Engineer: A tryptophan, the only one in the sequence, sits among arginines at the site on our target, a putative bacterial transcriptional regulator.

The target is: MASRPSTKKTSAGEALGLKLLQSVREMKAGQAARTTKVEPNEVVQARENTGLSQAQFAEALSISKRTLQEWEQGRRSPSGAAQTLIRIAMKHPEIVREALA

The starting antibody Fv is: VH: QVQLPESGPRLVKPSETLSLTCSVSGESISSSRRLYTWIRQHPGKGLEWIGNILNTGLTSYSPSLKTRLTISIDTSKNQFYLRLNSATAADTAVYYCARALEVDVRGESLFTGMDVWGQGTTVTVSS VL: DIVMTQSPLSLPVTPGEPASISCRSSQSLDEDDPDNDLDWYLQKPGQSPQLLIYLASNRASGVPDRFSGSGSGTYFTLKISRVEAEDVGVYYCMQETYLPYTFGQGTKVEIK

The predicted pose of the binder on its target:
């Protein structure tokens, strides 16, 4: 287990963290213009931008596949925190793909 | 007072298309988020969910029917529709349209329950 | 598909008596999230179904206080504290947690 001595995250992990921070800053800068609820088509588009299945996307966001299916069907509308995650995934799908690791 | 009368032919021949209309009165389909549902009740059996449609046109279908099923909506006519191709005797039922209740659960909007139903229309599939 | 099993299937009652109907699902309705999306409907003779209870325990608007729902997971109960003659008909439970949404087979409540 020679790789354990380097306990620090690789540059990939630091890059992911920086992208997330930048995405949060960008979302906050546009927050007044984005007060409407996330629509089902935005959820589907965010997932399709990642290339992930419903199961994989739900896992990456730490939600149930059931919840994601309801959002995409429009039966359930995401809450405030979930809305932010969906919009981040739309703009920065690579962050979501990396979270699956 | 919201009402959802169903209309359409009462007799359909096998292999033909079953087509029904739900006319929404007492509310506008386009004025807020709405979820409308088709349900059927078979003779001597219980109720079966067919599918639903958001006022934006987004649909969800029962998997057992989805290859034959189209649900659509026309906001300008304040109507939504059921089209079931290749009808068989197994499609004989009373057909209802209904509207989902929208509630807030922990800050999320959720459609649940059907708080308004049409009167039902009987469709018989017979040669 | 989730099978919803109601018991009893026939329930003769005397007005003023309490009544209880159970509904059991073949899978838990709260395993993936805490919502138990379970409805109860009454279909009076010659009428369309009407909503009584949503999310297992919430009374729909205009439903009398004598109706109450409870339960979670796989077992749900509708109770009528004092049955009235107007309460006759067929009661259905319905799960709206997993596609396809499914109904129980119905419980016929009738005056005896």
């Amino acid at each position: 287990m020679a790789s354990r001595p380097s306990t620090k995250k690789t540059s990939a992990g630091e890059a992911l963290g920086l992208k997330l921070l930048q995405s949060v800053r960008e979302m906050k800068a546009g927050q007044a213009a984005r007060t409407t609820k996330v629509e089902p088509n935005e959820v589907v588009q965010a997932r399709e931008n990642t290339g992930l299945s419903q199961a994989q996307f739900a896992e990456a966001l730490s939600i149930s596949k059931r919840t994601l299916q309801e959002w995409e069907q429009g039966r359930r509308s995401p809450s405030g925190a979930a809305q932010t995650l969906i919009r981040i995934a739309m703009k920065h799908p690579e962050i979501v793909r990396e979270a699956l690791a | 007072q919201v009402q959802l009368p169903e209309s359409g032919p009462r007799l359909v021949k096998p292999s033909e298309t079953l087509s029904l209309t739900c006319s929404v009165s007492g509310e506008s389909i386009s004025s807020s988020r709405r979820l409308y549902t088709w349900i059927r009740q078979h003779p001597g059996k219980g109720l079966e969910w067919i599918g639903n449609i958001l006022n934006t046109g987004l649909t969800s279908y029962s998997p057992s029917l989805k290859t034959r099923l189209t649900i659509s909506i026309d906001t300008s006519k304040n109507q939504f529709y059921l089209r079931l191709n290749s009808a068989t005797a197994a499609d004989t039922a009373v057909y209802y349209c209904a509207r989902a209740l929208e509630v807030d659960v922990r800050g999320e909007s959720l459609f649940t329950g059907m708080d308004v139903w049409g009167q039902g229309t009987t469709v018989t599939v017979s040669s | 598909d989730i099978v919803m099993t109601q018991s009893p299937l026939s329930l003769p009652v005397t007005p003023g008596e309490p009544a209880s109907i159970s509904c059991r699902s073949s899978q838990s309705l709260d395993e993936d999230d805490p919502d138990n999306d379970l409805d109860w409907y009454l279909q009076k003779p010659g009428q369309s179904p009407q909503l009584l209870i949503y999310l297992a325990s919430n009374r729909a608007s205009g439903v009398p206080d004598r109706f109450s729902g409870s339960g979670s997971g796989t077992y749900f109960t509708l109770k009528i504290s004092r049955v009235e003659a107007e309460d006759v008909g067929v009661y259905y439970c319905m799960q709206e947690t997993y596609l396809p949404y499914t109904f129980g087979q119905g419980t016929k409540v009738e005056i005896k």

Analyst: Every structure and binding effect here is a model's prediction, not an experimental finding. Numbering is sequential along each chain. Antibody residues are marked heavy or light, and unmarked ones, like that tryptophan, W71, are the target's. Each design is compared with the reference, the best so far.

Engineer: What does heavy L58Y do in CDR-H2?

Analyst: Predicted affinity falls sharply. The leucine rests against target P40 and Q73. Tyrosine may suit that spot poorly with its larger, polar-tipped ring, but the model cannot place this variant reliably.

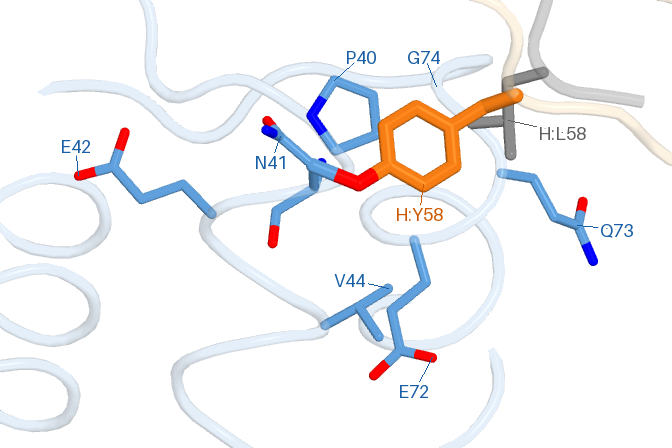
Heavy L58Y is shown near target P40 and Q73, with the old side chain gray, the new one orange and target residues blue. Here and below, any dashes link polar atoms that lie close in one sampled model; the text counts only contacts that most of the models share.

Engineer: And light D37E, in CDR-L1?

Analyst: Predicted affinity is about level. The aspartate forms a salt bridge with target R75 while lying near the like-charged E70. Glutamate keeps both features and also reaches R76, with no evident benefit from the added bridge.

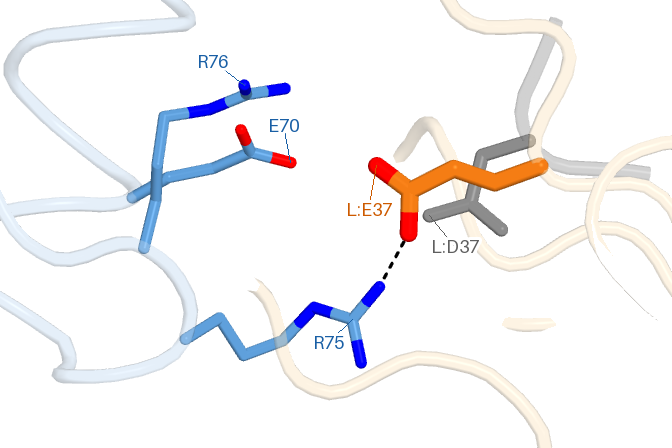
Light D37E is shown with target E70, R75 and R76.

Engineer: What about heavy F111Y in CDR-H3?

Analyst: That design is less likely to bind, by the model. Phenylalanine lies against target R75 and hydrogen-bonds to it through the backbone. The added hydroxyl may be hard to accommodate, though there is no dependable pose to confirm it.

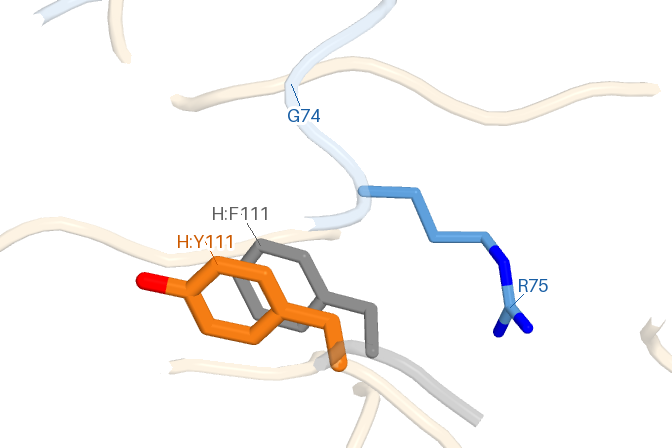
Heavy F111Y appears beside target G74 and R75.

Engineer: How does heavy R33V fare in CDR-H1?

Analyst: Predicted affinity falls. Arginine makes a salt bridge with target E39 and a hydrogen bond to the G74 backbone. The variant's placement is uncertain, but a short, nonpolar valine side chain can supply neither interaction.

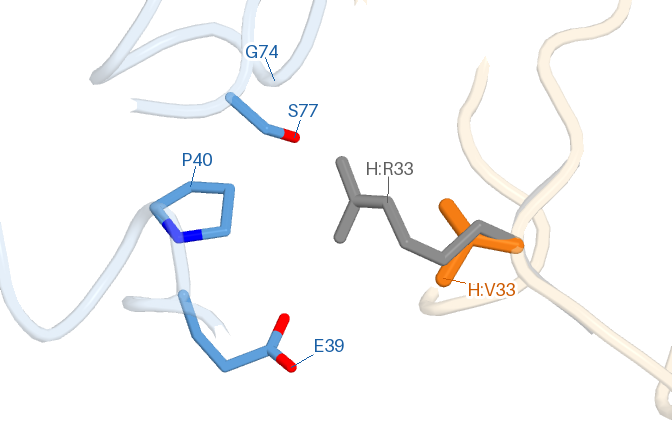
Heavy R33V is drawn with target E39, P40, G74 and S77.

Engineer: What happens with heavy F111E?

Analyst: By the model, binding becomes less likely. An acid might seem a natural partner for target R75, yet no trustworthy pose emerges. Taken with the tyrosine result, this suggests that a plain nonpolar ring suits the contact with that arginine.

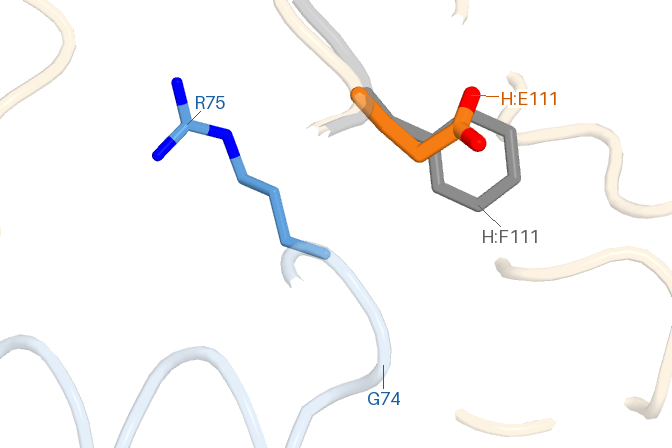
Heavy F111E is shown next to target G74 and R75.

Engineer: And heavy L54S, in CDR-H2?

Analyst: Predicted affinity falls. Leucine covers target G74, where the absence of a side chain allows a close approach to the backbone. Serine is probably too small and polar to do the same, although its contacts remain unresolved.

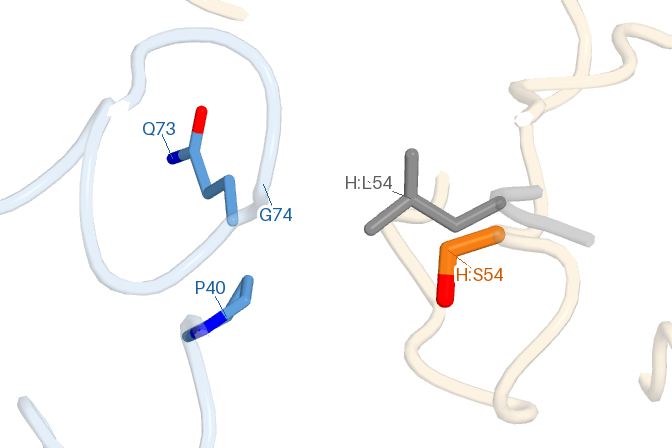
Heavy L54S appears with target P40, Q73 and G74.

Engineer: What comes of light D37W?

Analyst: The design is about as likely to bind, by the model. The salt bridge to target R75 and the like-charge pairing with E70 give way to ring packing against both, while heavy F111 loses its packing on R75. Gains and losses may cancel, and the starting design remains the reference.

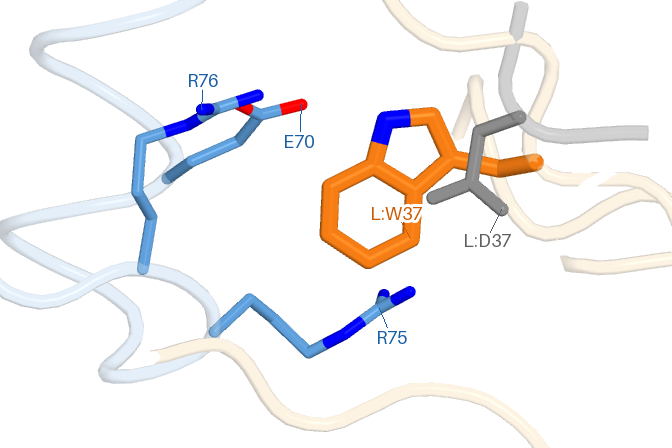
Light D37W is drawn among target E70, R75 and R76.

Engineer: What about light Y101R in CDR-L3?

Analyst: Predicted affinity hardly moves. Like the tyrosine, arginine leans on target R75. It adds a salt bridge to E70 but brings positive charge close to R75, which plausibly offsets the gain.

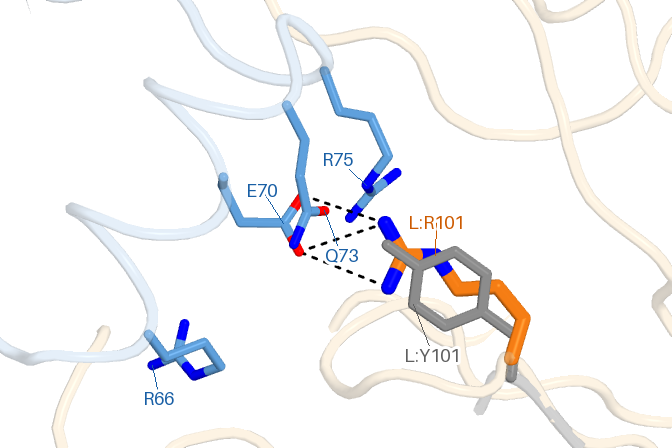
Light Y101R is shown with target R66, E70, Q73 and R75.

Engineer: How does light D32E do in CDR-L1?

Analyst: Predicted affinity rises, and this becomes the reference. Aspartate sits against target S64 and R66. Glutamate gives up the S64 contact, stays against R66 and hydrogen-bonds to its backbone. The extra methylene probably brings the carboxylate within reach.

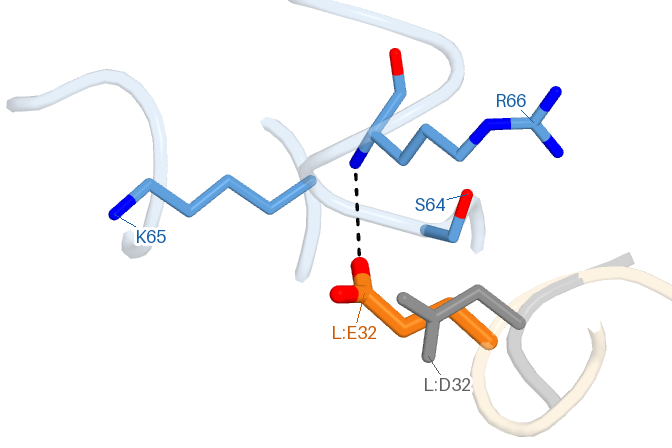
Light D32E appears beside target S64, K65 and R66.

Engineer: What does heavy L58Y do on this reference?

Analyst: The design is far less likely to bind, by the model. Leucine still touches target P40 and Q73, and the tyrosine variant cannot be placed with confidence. The light-chain change does not appear to make this position more tolerant.

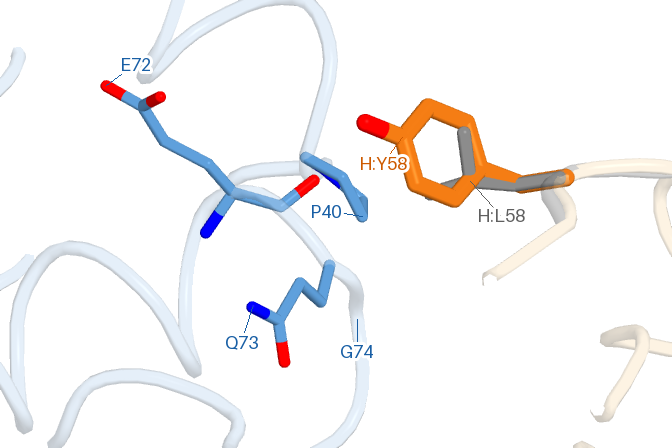
Heavy L58Y is shown near target P40 and Q73, with the variant laid onto the earlier design's pose.

Engineer: And light T97I, in CDR-L3?

Analyst: Predicted affinity falls. Isoleucine retains threonine's packing against target R66 but loses the hydrogen bond from its own backbone. Light D33 replaces light E32 in packing against R66, and heavy E108 loses a hydrogen bond to W71. The bulkier side chain may shift the fit across the site.

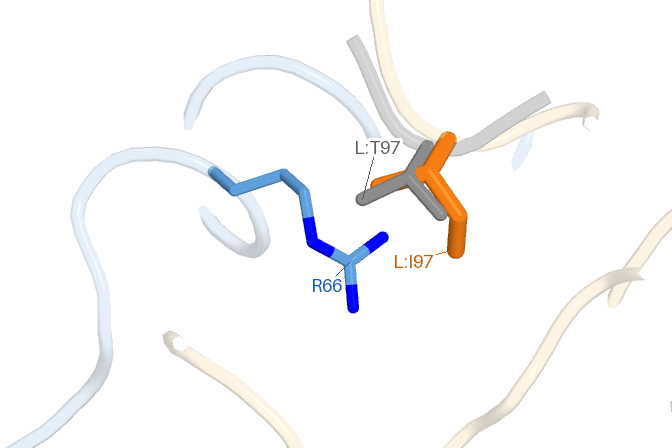
Light T97I is drawn with target R66.

Engineer: What follows from heavy L110A in CDR-H3?

Analyst: Binding is more likely, by the model, so the substitution is carried forward. Alanine contacts target R76 as leucine does, while light E96 stops packing against R75. The larger side chain seems unnecessary, but the contacts do not explain the gain.

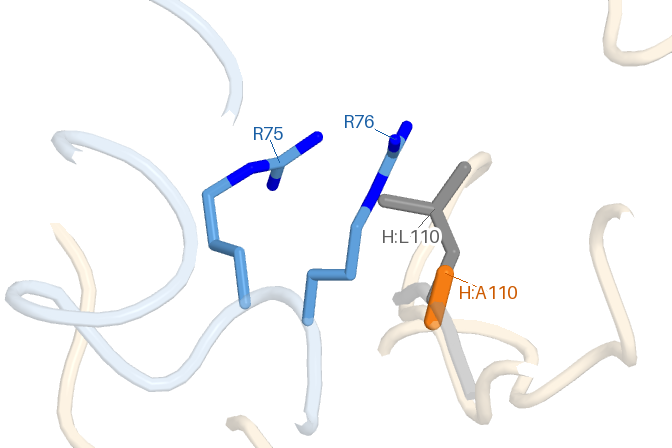
Heavy L110A appears with target R75 and R76, with the old binder laid onto the new pose.

Engineer: What about light D35E in CDR-L1?

Analyst: Predicted affinity rises, making this the reference. Either acid forms salt bridges with target R66 and R76. The longer one might reach them with less strain, though the unchanged partners leave the reason open.

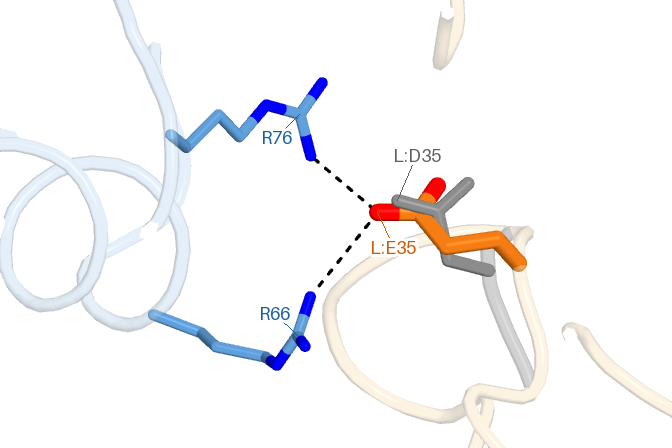
Light D35E is shown with target R66 and R76.

Engineer: With those substitutions in place, how does heavy L58Y fare?

Analyst: Predicted affinity falls steeply. This time there is a pose: tyrosine keeps leucine's contacts with target P40 and Q73, touches E72 and hydrogen-bonds to its backbone. Light E35, however, loses its salt bridge to R66. Accommodating the ring may disturb the wider interface, which would fit its poor showing in every background.

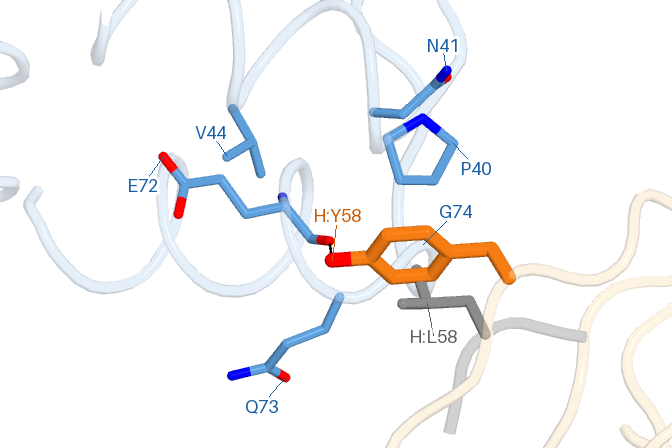
Heavy L58Y is drawn near target P40, E72 and Q73.

Engineer: And heavy E108T, in CDR-H3?

Analyst: By the model, that design is much less likely to bind. Glutamate hydrogen-bonds to target W71, forms a salt bridge with R76 and lies along both, as well as S77 and P78. Threonine only rests against S79, and light Y98 loses its packing on R66. Both length and charge probably matter here.

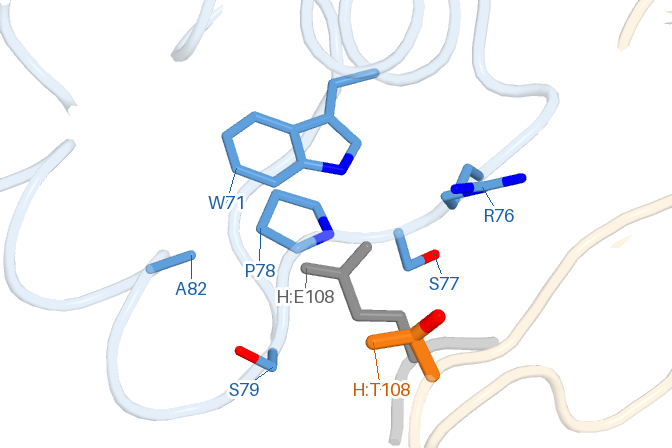
Heavy E108T appears among target W71, R76, S77, P78 and S79.

Engineer: What does light D37G do?

Analyst: Predicted affinity rises, and the substitution joins the reference. Aspartate by now bridges to target R66 and R75, whereas glycine only grazes R66. Light D33 and light E35 also lose salt bridges to R66, and heavy F111 loses a backbone hydrogen bond to R75.

In exchange, the light L29 backbone hydrogen-bonds to R66, light D33 settles against R66, and heavy E108 bonds to the S79 backbone. Since glutamate and tryptophan change little on the starting design, charge here seems dispensable, and glycine's flexibility may let the loop seat better.

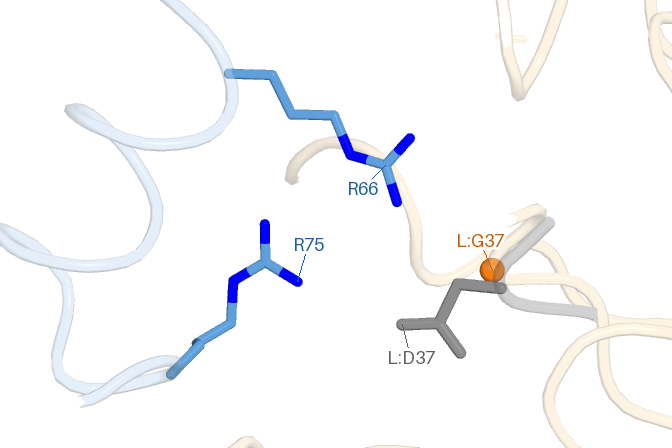
Light D37G is shown with target R66 and R75.

Engineer: How about heavy N52Q in CDR-H2?

Analyst: The model makes binding less likely. Asparagine scarcely reaches target R75, while glutamine presses against it and hydrogen-bonds to it. Heavy L35, heavy F111 and light E96 gain contacts with R75 too. But the light E96 backbone loses its bond to R75, and the bonds from light L29 to R66 and heavy E108 to S79 disappear. A closer grip on R75 may cost the fit elsewhere.

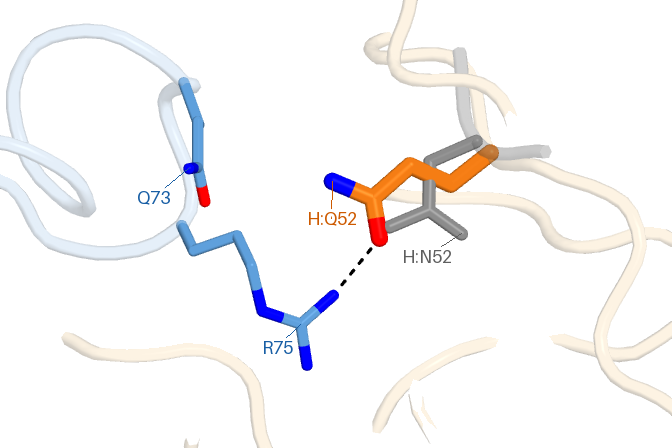
Heavy N52Q is drawn beside target Q73 and R75.

Engineer: And light D33V, in CDR-L1?

Analyst: Predicted affinity falls a long way. Aspartate hydrogen-bonds to target S64 and T67 and lies against R66. Valine offers only a backbone hydrogen bond to R76. Heavy E108 also loses its packing on S77 and P78, and separating heavy R106 from the like-charged R76 does not compensate. The aspartate's bonds probably help position the antibody.

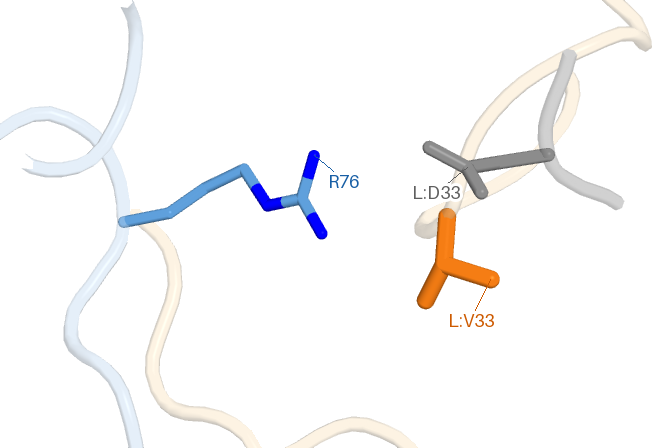
Light D33V appears with target R76, with the old binder laid onto the new pose.

Engineer: Which design is best overall?

Analyst: The one combining heavy L110A with light D32E/D35E/D37G. Its predicted affinity is far above the starting design's, and its interface is modelled with confidence.

Its sequence is: VH: QVQLPESGPRLVKPSETLSLTCSVSGESISSSRRLYTWIRQHPGKGLEWIGNILNTGLTSYSPSLKTRLTISIDTSKNQFYLRLNSATAADTAVYYCARALEVDVRGESAFTGMDVWGQGTTVTVSS VL: DIVMTQSPLSLPVTPGEPASISCRSSQSLDEEDPENGLDWYLQKPGQSPQLLIYLASNRASGVPDRFSGSGSGTYFTLKISRVEAEDVGVYYCMQETYLPYTFGQGTKVEIK

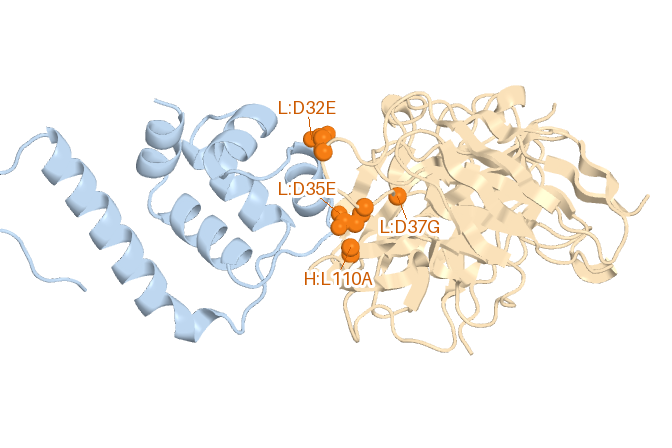
The whole final complex is shown with the target pale blue, the binder pale orange and the side chains that differ from the start as orange spheres.

Engineer: So what does this target want from a binder?

Analyst: The predictions favor well-placed acids: heavy E108 reaching target W71 and R76, light E32 at the K65 and R66 backbone, and light D33 at S64 and T67. Glutamate is also preferred at light 35, although its final contact with R66 is through its own backbone.

Along the target's G74 to S77 loop, they favor backbone pairing with CDR-H3, the nonpolar ring of heavy F111 on R75, and heavy R33 and heavy L54 at G74, with heavy L58 nearby against P40 and Q73. Small residues do well at heavy 110 and light 37.

They disfavor tyrosine at heavy 58, polar replacements at heavy 54 or 111, valine at position 33 of either chain, threonine at heavy 108, and extra bulk at heavy 52 or light 97. Even at this arginine-rich site, predicted affinity seems to depend more on how the loops fit together than on adding salt bridges.